# Redesigning a nanobody against a Bacillota DNA-binding protein

Target, a DNA-binding protein from Bacillota (possibly one domain of it): MASYNYMMSADEVAQELNCSKSHAYKLVKAMNKELSAQGYITMAGRIPKAFWAKKMYGYEIAGN

Starting nanobody, numbered sequentially like the target: QLQLVESGGGLVQPGGSLRLSCEASGFRVGTSGSAWYRQAPGKQRELVAFIFVDGITSYADSVKGRFTISRDNAKNTVYLQMNSLRPEDTAIYYCAKAGPDPYGGPTLYWGKGTPVTVSS

Here is the predicted structure of the unmutated complex.
Amino acid sequence: MASYNYMMSADEVAQELNCSKSHAYKLVKAMNKELSAQGYITMAGRIPKAFWAKKMYGYEIAGN
Amino acid sequence: QLQLVESGGGLVQPGGSLRLSCEASGFRVGTSGSAWYRQAPGKQRELVAFIFVDGITSYADSVKGRFTISRDNAKNTVYLQMNSLRPEDTAIYYCAKAGPDPYGGPTLYWGKGTPVTVSS
Repeated sequence: MASYNYMMSADEVAQELNCSKSHAYKLVKAMNKELSAQGYITMAGRIPKAFWAKKMYGYEIAGN
Repeated sequence: QLQLVESGGGLVQPGGSLRLSCEASGFRVGTSGSAWYRQAPGKQRELVAFIFVDGITSYADSVKGRFTISRDNAKNTVYLQMNSLRPEDTAIYYCAKAGPDPYGGPTLYWGKGTPVTVSS
């Protein structure tokens, strides 16, 4: 499957959290709701890797 | 050296409450995601609750409304408040830290676990 290198799928979230796919999809949906409320265009079932990294590891997004 | 030490587990009756603590050393708890997992006998380890760097929380459906994850940055500790406990909550509970390994891959760092038994 072709994928966006800067986007992260719900399946990848499930792998990182060692959680169920169902839990991961709910998380991605909630994070996309947060992004949409901030005015970003979102993609169902995926989130930006930079957004995920900031929430998980505390990385700052450089150059924004 | 990075370390996570859980405490507060024990034997409790159904309907009771327990508060688990996870004291961290070698890092500050607020700098990465923290979580509680559990593993019942004969089952796979499952995510119970997650707290992200920004303080947003997420729960497994089986514990939502009964369990609360929190952290205290001053004490460098993550907590799991468990209310309305049921026999199916019986498990070893593990604290975990999200963080990249030295080679840039995602990983979870685990504590040793604290046993919780819910039985009459």

Every structure and outcome described here was computed rather than measured.

## Trial 1: L108V

L108V shortened a leucine in the binder's CDR3 loop that only grazed target E16. The variant showed far poorer predicted binding, and no reliable complex could be modelled. So faint a contact does not explain so large a loss.

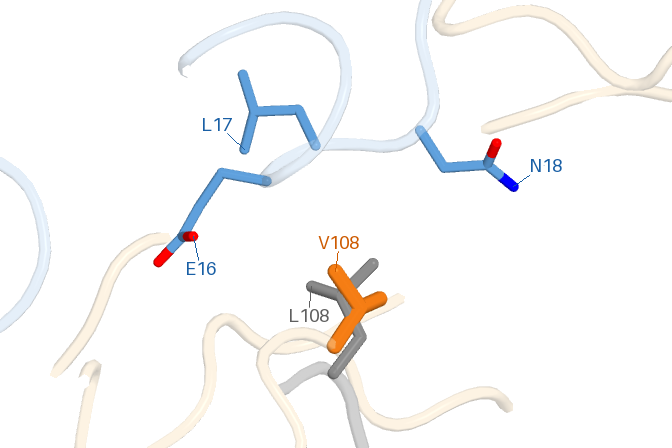
L108V near target E16, L17 and N18, with the old side chain gray, the new one orange and target residues blue. Dashes in these pictures mark polar contacts in a single prediction; the description keeps to bonds found in a majority of the models.

## Trial 2: G33V/F50W/F52M

In CDR1, G33 shared a backbone hydrogen bond with target M56. In CDR2, F50 lay against target L17 and M56, while F52 nestled among target L27, M31, W52, K55 and M56. Judged against the parent sequence, G33V/F50W/F52M greatly diminished predicted binding. The binder had no dependable placement, perhaps because three new shapes disturbed a close hydrophobic fit.

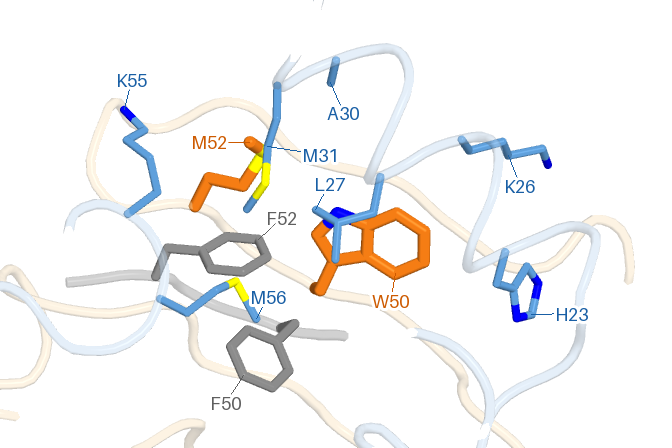
F52M and F50W with target residues including L27, M31, K55 and M56.

## Trial 3: P100V

P100V replaced a CDR3 proline that rested on target Y57. Predicted binding moved upward, and the variant became the parent sequence. Valine kept the contact with Y57. It is nonpolar like proline but leaves the backbone freer, which may have let the loop settle more comfortably.

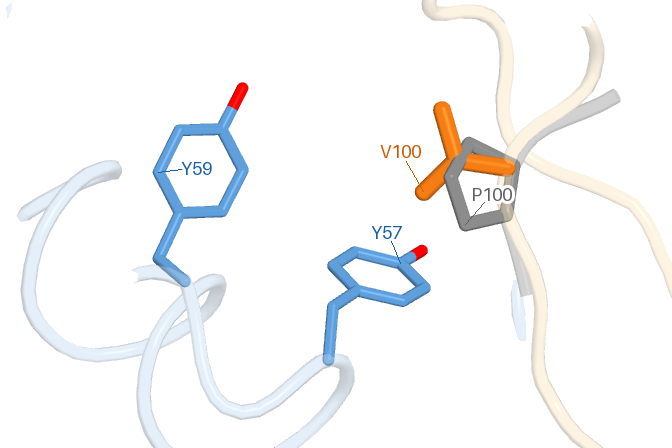
P100V beside target Y57 and Y59.

## Trial 4: S32G

S32G removed a CDR1 side chain at a position that brushed target M56 and Y57. With this change, the binder was expected to bind much less tightly. No convincing complex emerged. Glycine may have loosened the loop in this particular sequence, though the contacts offer no clear explanation.

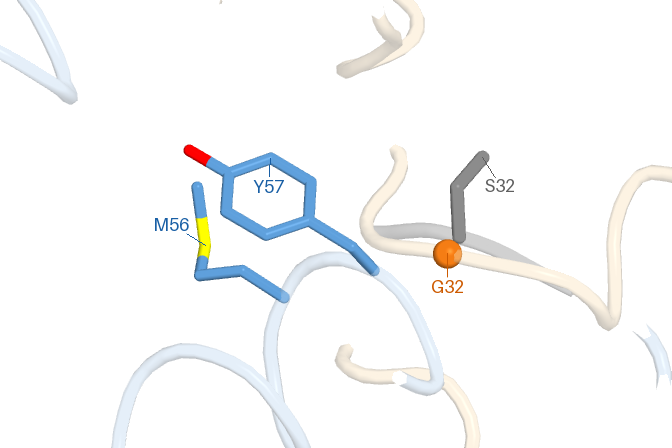
S32G, overlaid on the parent's pose, near target M56 and Y57.

## Trial 5: F52L/D54R/L108M

In CDR2, F52 occupied the target's hydrophobic patch around L27 and M31, and D54 formed a salt bridge with target K55 despite lying near the acidic E34. In CDR3, L108 skimmed target E16, L17 and N18. The F52L/D54R/L108M variant showed much poorer computed binding, with no trustworthy pose. Losing the aromatic ring or placing a positive charge beside K55 could each have contributed.

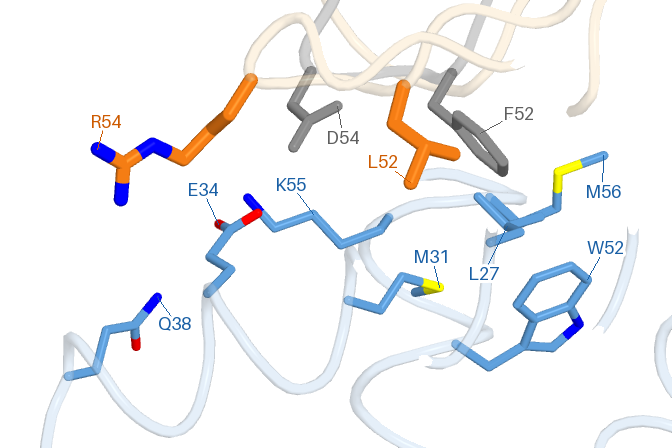
F52L and D54R with target residues including L27, M31, E34 and K55.

## Trial 6: I56S/P106K

Binder I56 in CDR2 hardly reached target K55, while P106 in CDR3 leaned on target E16. Compared with the parent sequence, I56S/P106K improved predicted binding, and both changes were carried forward. S56 hydrogen-bonded to target K55, and K106 lay against both E16 and Y57. Polar side chains probably suited these charged neighbours, but the gain cannot be assigned to either change alone.

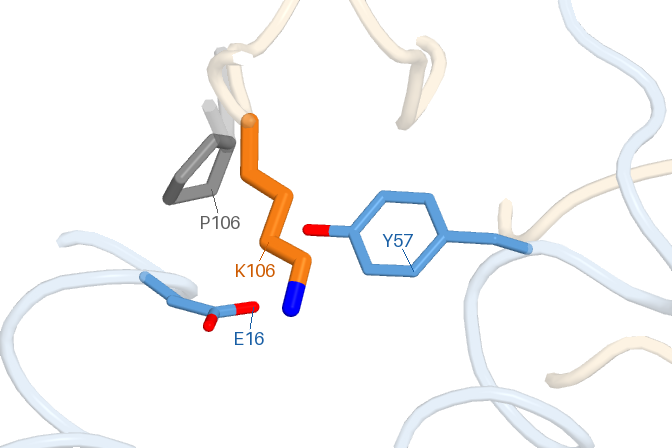
P106K beside target E16 and Y57.

## Trial 7: T31I/S58Y

T31 in CDR1 made glancing contact with target Y57 and G58, and S58 in CDR2 hydrogen-bonded to target H23. With T31I/S58Y, predicted binding fell sharply.

I31 remained peripheral, while Y58 traded the hydrogen bond for contact with target L27. Binder framework residues Y37 and L47 lost touch with target N18 and H23, respectively, although K106 gained a salt bridge to target E16 and L108 reached target L17. The bulky tyrosine may have shifted the binder's seating.

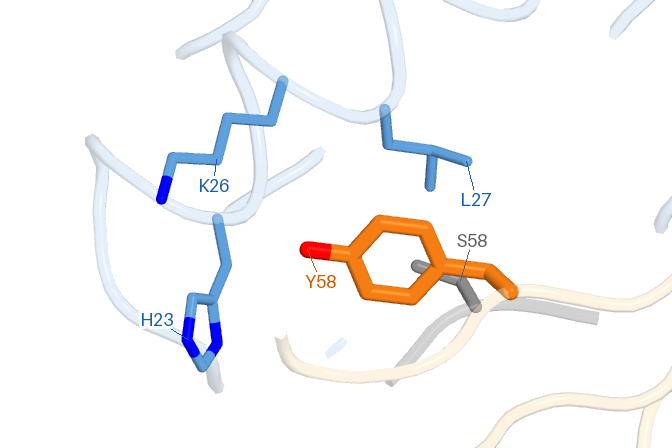
S58Y among target H23, K26 and L27.

## Trial 8: D54S/P102S/T107A

Binder D54 lay against target K55 and paired with its charge, whereas P102 and T107 in CDR3 had no lasting target contact. With D54S/P102S/T107A, the binder was predicted to hold the target far more weakly. Its position became uncertain. The missing salt bridge is a plausible cause, but the other changes could also have reshaped CDR3.

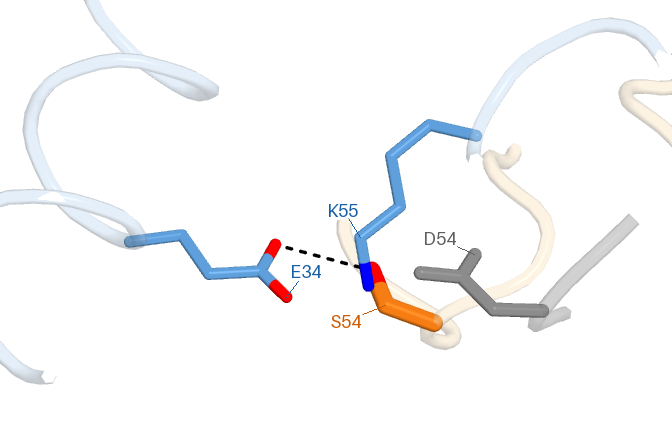
D54S near target E34 and K55.

## Trial 9: G26R/F52Y

G26R altered a CDR1 position with no stable target contact, and F52Y added a hydroxyl to the binder's ring in the hydrophobic patch. The variant showed poorer predicted binding.

R26 found no steady partner. Y52 kept target M31, K55 and M56 but lost L27 and W52. Binder Y37 also lost its packing against target L17 and N18, and S58 its hydrogen bond to target H23. The hydroxyl may have been awkward to bury in nonpolar surroundings, though it was not tested alone.

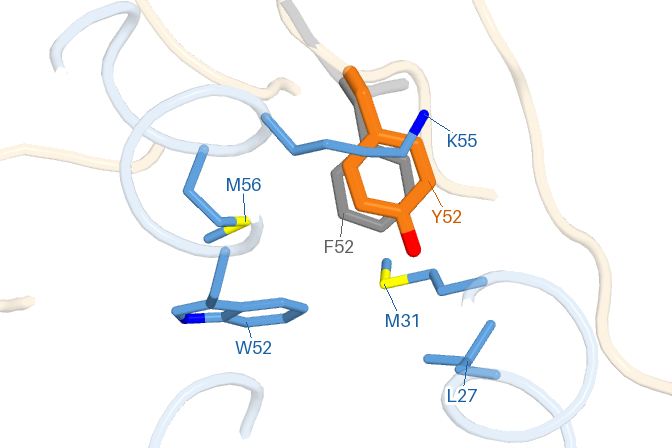
F52Y among target L27, M31, W52, K55 and M56.

## Trial 10: S58I

S58I replaced the CDR2 serine that hydrogen-bonded to target H23. Relative to the parent sequence, it diminished modelled binding. Isoleucine touched target L27 instead, and binder K106 gained a salt bridge to E16. However, binder L47, F52 and D54 lost packing against target H23, M31 and K55, respectively. Together with trial 7, this suggests that a small hydrogen-bonding residue fits here better than a bulky one.

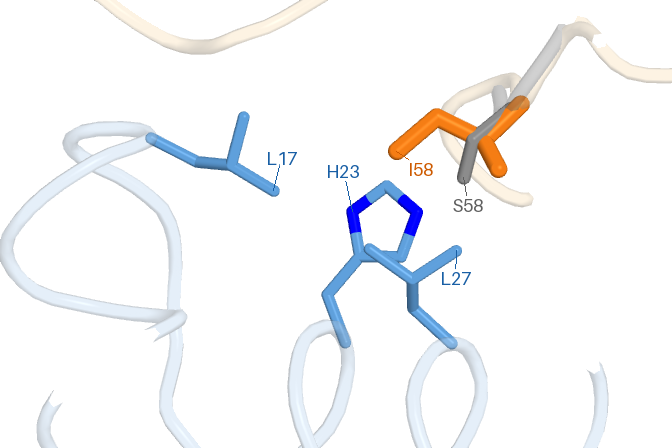
S58I near target L17, H23 and L27.

## Trial 11: F52R/G99R/K106R

Arginine replaced three binder residues: F52 in the hydrophobic patch, G99 in CDR3 at the fringe of target Y57, and K106 against target E16 and Y57. Predicted binding dropped steeply, leaving no well-defined complex. Burying a charge at position 52 would probably be costly, although the other arginines may share the blame.

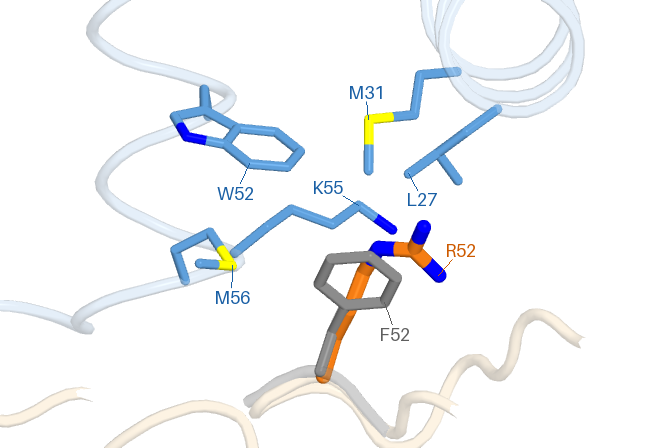
F52R, overlaid on the parent's pose, among target L27, M31, W52, K55 and M56.

## Trial 12: G33K

G33K put a long, charged side chain on the CDR1 residue whose backbone bonded to that of target M56. The binder was then expected to bind far less avidly. The hydrogen bond survived and lysine reached target L17 and M56, but binder F50 lost its contact with M56. Glycine may be useful here because it leaves room for that ring.

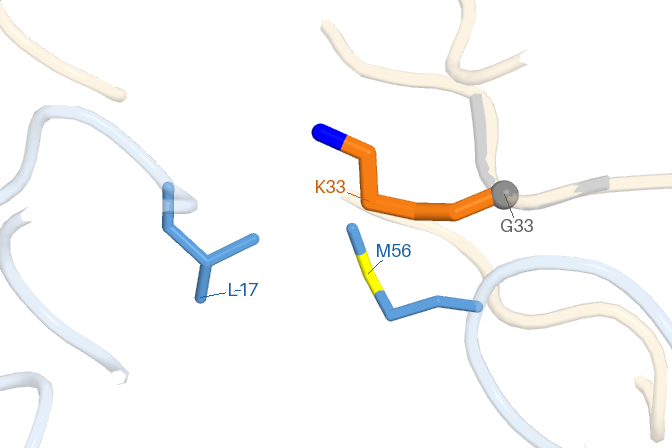
G33K beside target L17 and M56.

## Trial 13: G33P/Y59N/K106R

Binder G33 supplied the backbone bond to target M56, Y59 in CDR2 grazed target H23, and K106 rested on target E16 and Y57. The G33P/Y59N/K106R variant showed far poorer modelled binding.

The N59 backbone bonded to target K26, and R106 added a salt bridge with E16. P33 touched M56, but the backbone bond was gone, consistent with proline's lack of an amide hydrogen. Binder V53 also lost its backbone bond and packing with target K55, and F52 lost target W52. Disrupted backbone pairing probably outweighed the new polar contacts.

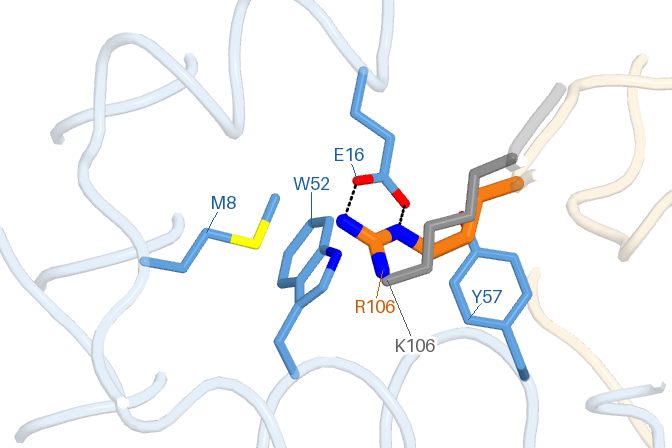
K106R with target M8, E16, W52 and Y57.

## Trial 14: S32G/A98Y/T107V

S32 in CDR1 lightly touched target M56 and Y57. In CDR3, A98 sat against target Y57 and T107 had no consistent partner. Judged against the parent sequence, S32G/A98Y/T107V improved predicted binding, and all three changes were kept.

Y98 spread across target L17, M56 and Y57 and hydrogen-bonded to the backbone of E16. Binder K106 gained a salt bridge with E16, while Y37 lost contact with target N18. G32 stayed marginal and V107 made no steady contact, so tyrosine is the likeliest contributor, though this trial did not isolate it. S32G had been harmful alone, which suggests that its cost was either offset or dependent on context.

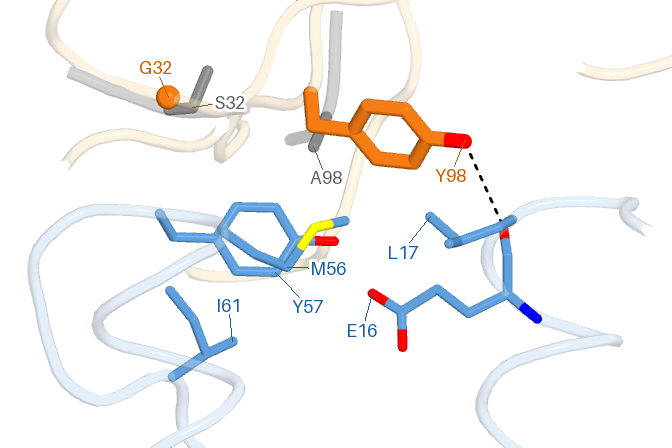
A98Y and S32G with target E16, L17, M56, Y57 and I61.

## Trial 15: F52L/Y98A/K106P

These changes removed the binder's F52 ring from the hydrophobic patch, the Y98 ring from target L17, M56 and Y57, and the K106 charge from beside target E16. Computed binding went a long way down, and no credible pose remained. Alanine and proline merely restored starting residues, which casts suspicion on leucine, but the surrounding sequence had changed too.

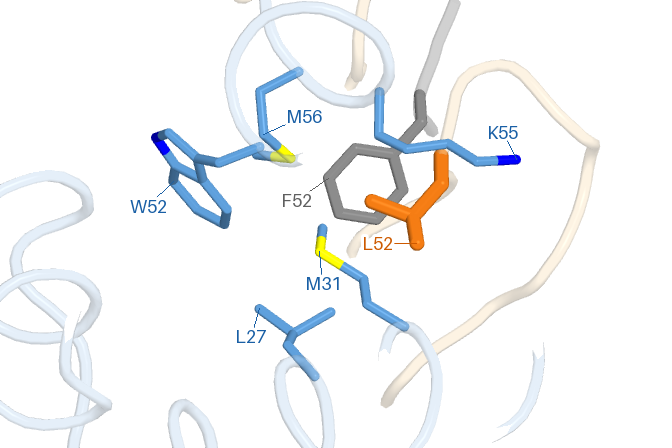
F52L among target L27, M31, W52, K55 and M56.

## Trial 16: F52E/G99W/K106Q

Binder F52 filled the hydrophobic patch, G99 just reached target Y57, and K106 paired with target E16 while touching Y57. With F52E/G99W/K106Q, the binder was predicted to bind much more weakly. It could not be placed reliably. An acid in nonpolar surroundings, extra bulk in CDR3 and a lost salt bridge are all possible reasons.

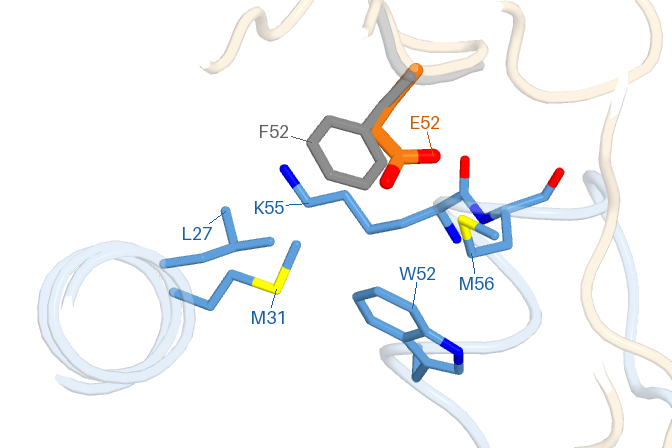
F52E, overlaid on the parent's pose, among target L27, M31, W52, K55 and M56.

## Trial 17: G32S/F52Y/Y98L

Binder G32 skirted target M56 and Y57, F52 sat in the patch, and Y98 combined broad packing with its bond to the target E16 backbone. The G32S/F52Y/Y98L variant showed much poorer predicted binding.

S32 settled against Y57, and L98 retained the packing but not the hydrogen bond. As in trial 9, Y52 lost target L27 and W52, and binder S58 let go of target H23. Binder L108 gained contact with target L17 as L47 lost it, and D54 lost packing against target K55. Adding a hydroxyl at 52 and removing one at 98 may both have hurt.

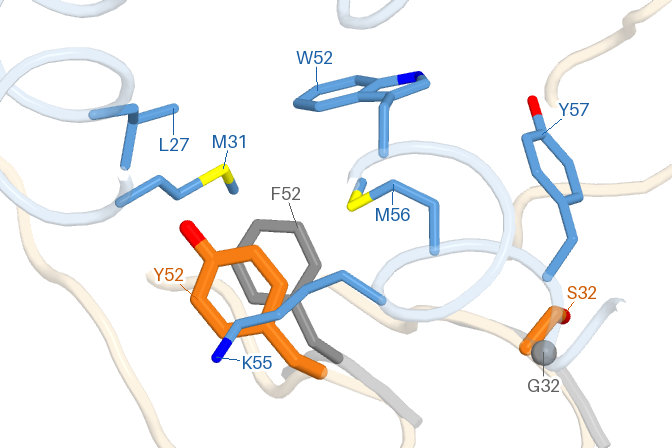
F52Y and G32S with target L27, M31, W52, K55, M56 and Y57.

## Trial 18: Y98M

Y98M replaced only the CDR3 tyrosine that covered target L17, M56 and Y57 and bonded to the E16 backbone. Against the parent sequence, it greatly diminished predicted binding. Methionine kept M56 and Y57 but lost both L17 and the hydrogen bond. A flexible hydrophobic chain apparently could not stand in for the ring and its hydroxyl.

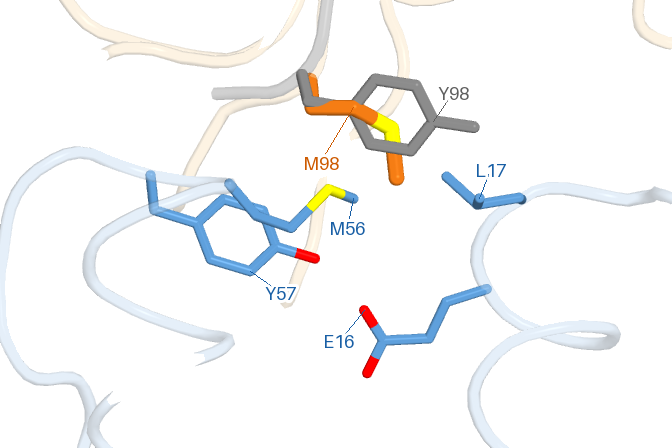
Y98M beside target E16, L17, M56 and Y57.

## The design carrying S32G/I56S/A98Y/P100V/P106K/T107V

The best design came from trial 14 and included the changes from trials 3 and 6. Its predicted binding was far better than that of the starting nanobody, with moderate confidence in the modelled interface.

Its sequence: QLQLVESGGGLVQPGGSLRLSCEASGFRVGTGGSAWYRQAPGKQRELVAFIFVDGSTSYADSVKGRFTISRDNAKNTVYLQMNSLRPEDTAIYYCAKYGVDPYGGKVLYWGKGTPVTVSS

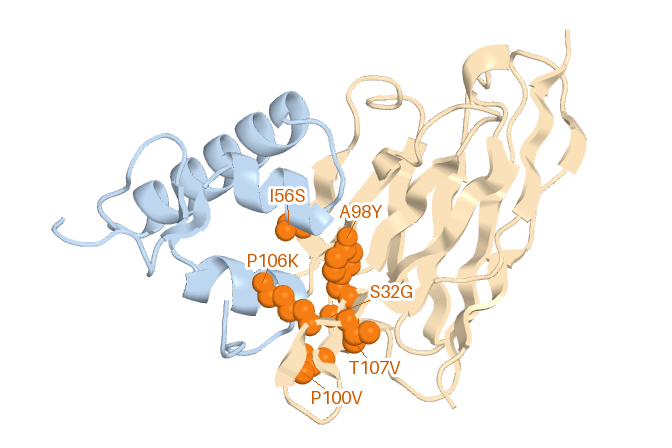
The whole final complex, with the target pale blue, the binder pale orange and side chains that differ from the start as orange spheres.

## What this target wants from a binder

The predictions favor two aromatic anchors on the binder. Phenylalanine at 52 fits among target L27, M31, W52, K55 and M56. Every variant that replaced it fared worse, although each carried other changes. Tyrosine at 98 spans target L17, M56 and Y57 and bonds to the E16 backbone, a combination that neither methionine nor leucine reproduced.

Around these anchors, the models favor glycine at binder position 33, with room for F50, and intact backbone bonds from G33 and V53 to target M56 and K55. Valine is preferred to proline at 100, against target Y57 and Y59. Framework residues Y37, L47 and D61 also meet the target, but were never varied.

At the polar rim, the favored binder offers a small serine at 58 to target H23, D54 and S56 to target K55, and K106 to target E16. Of these positions, only 58 was tested alone.

The predictions argue against bulk at binder positions 33 and 58, proline at 33, polar or nonaromatic residues at 52, and shortening L108 to valine. They also counsel caution about removing the acid at 54. Several poorer variants gained a salt bridge or extra packing, so a new contact seems worthwhile only when the central fit survives.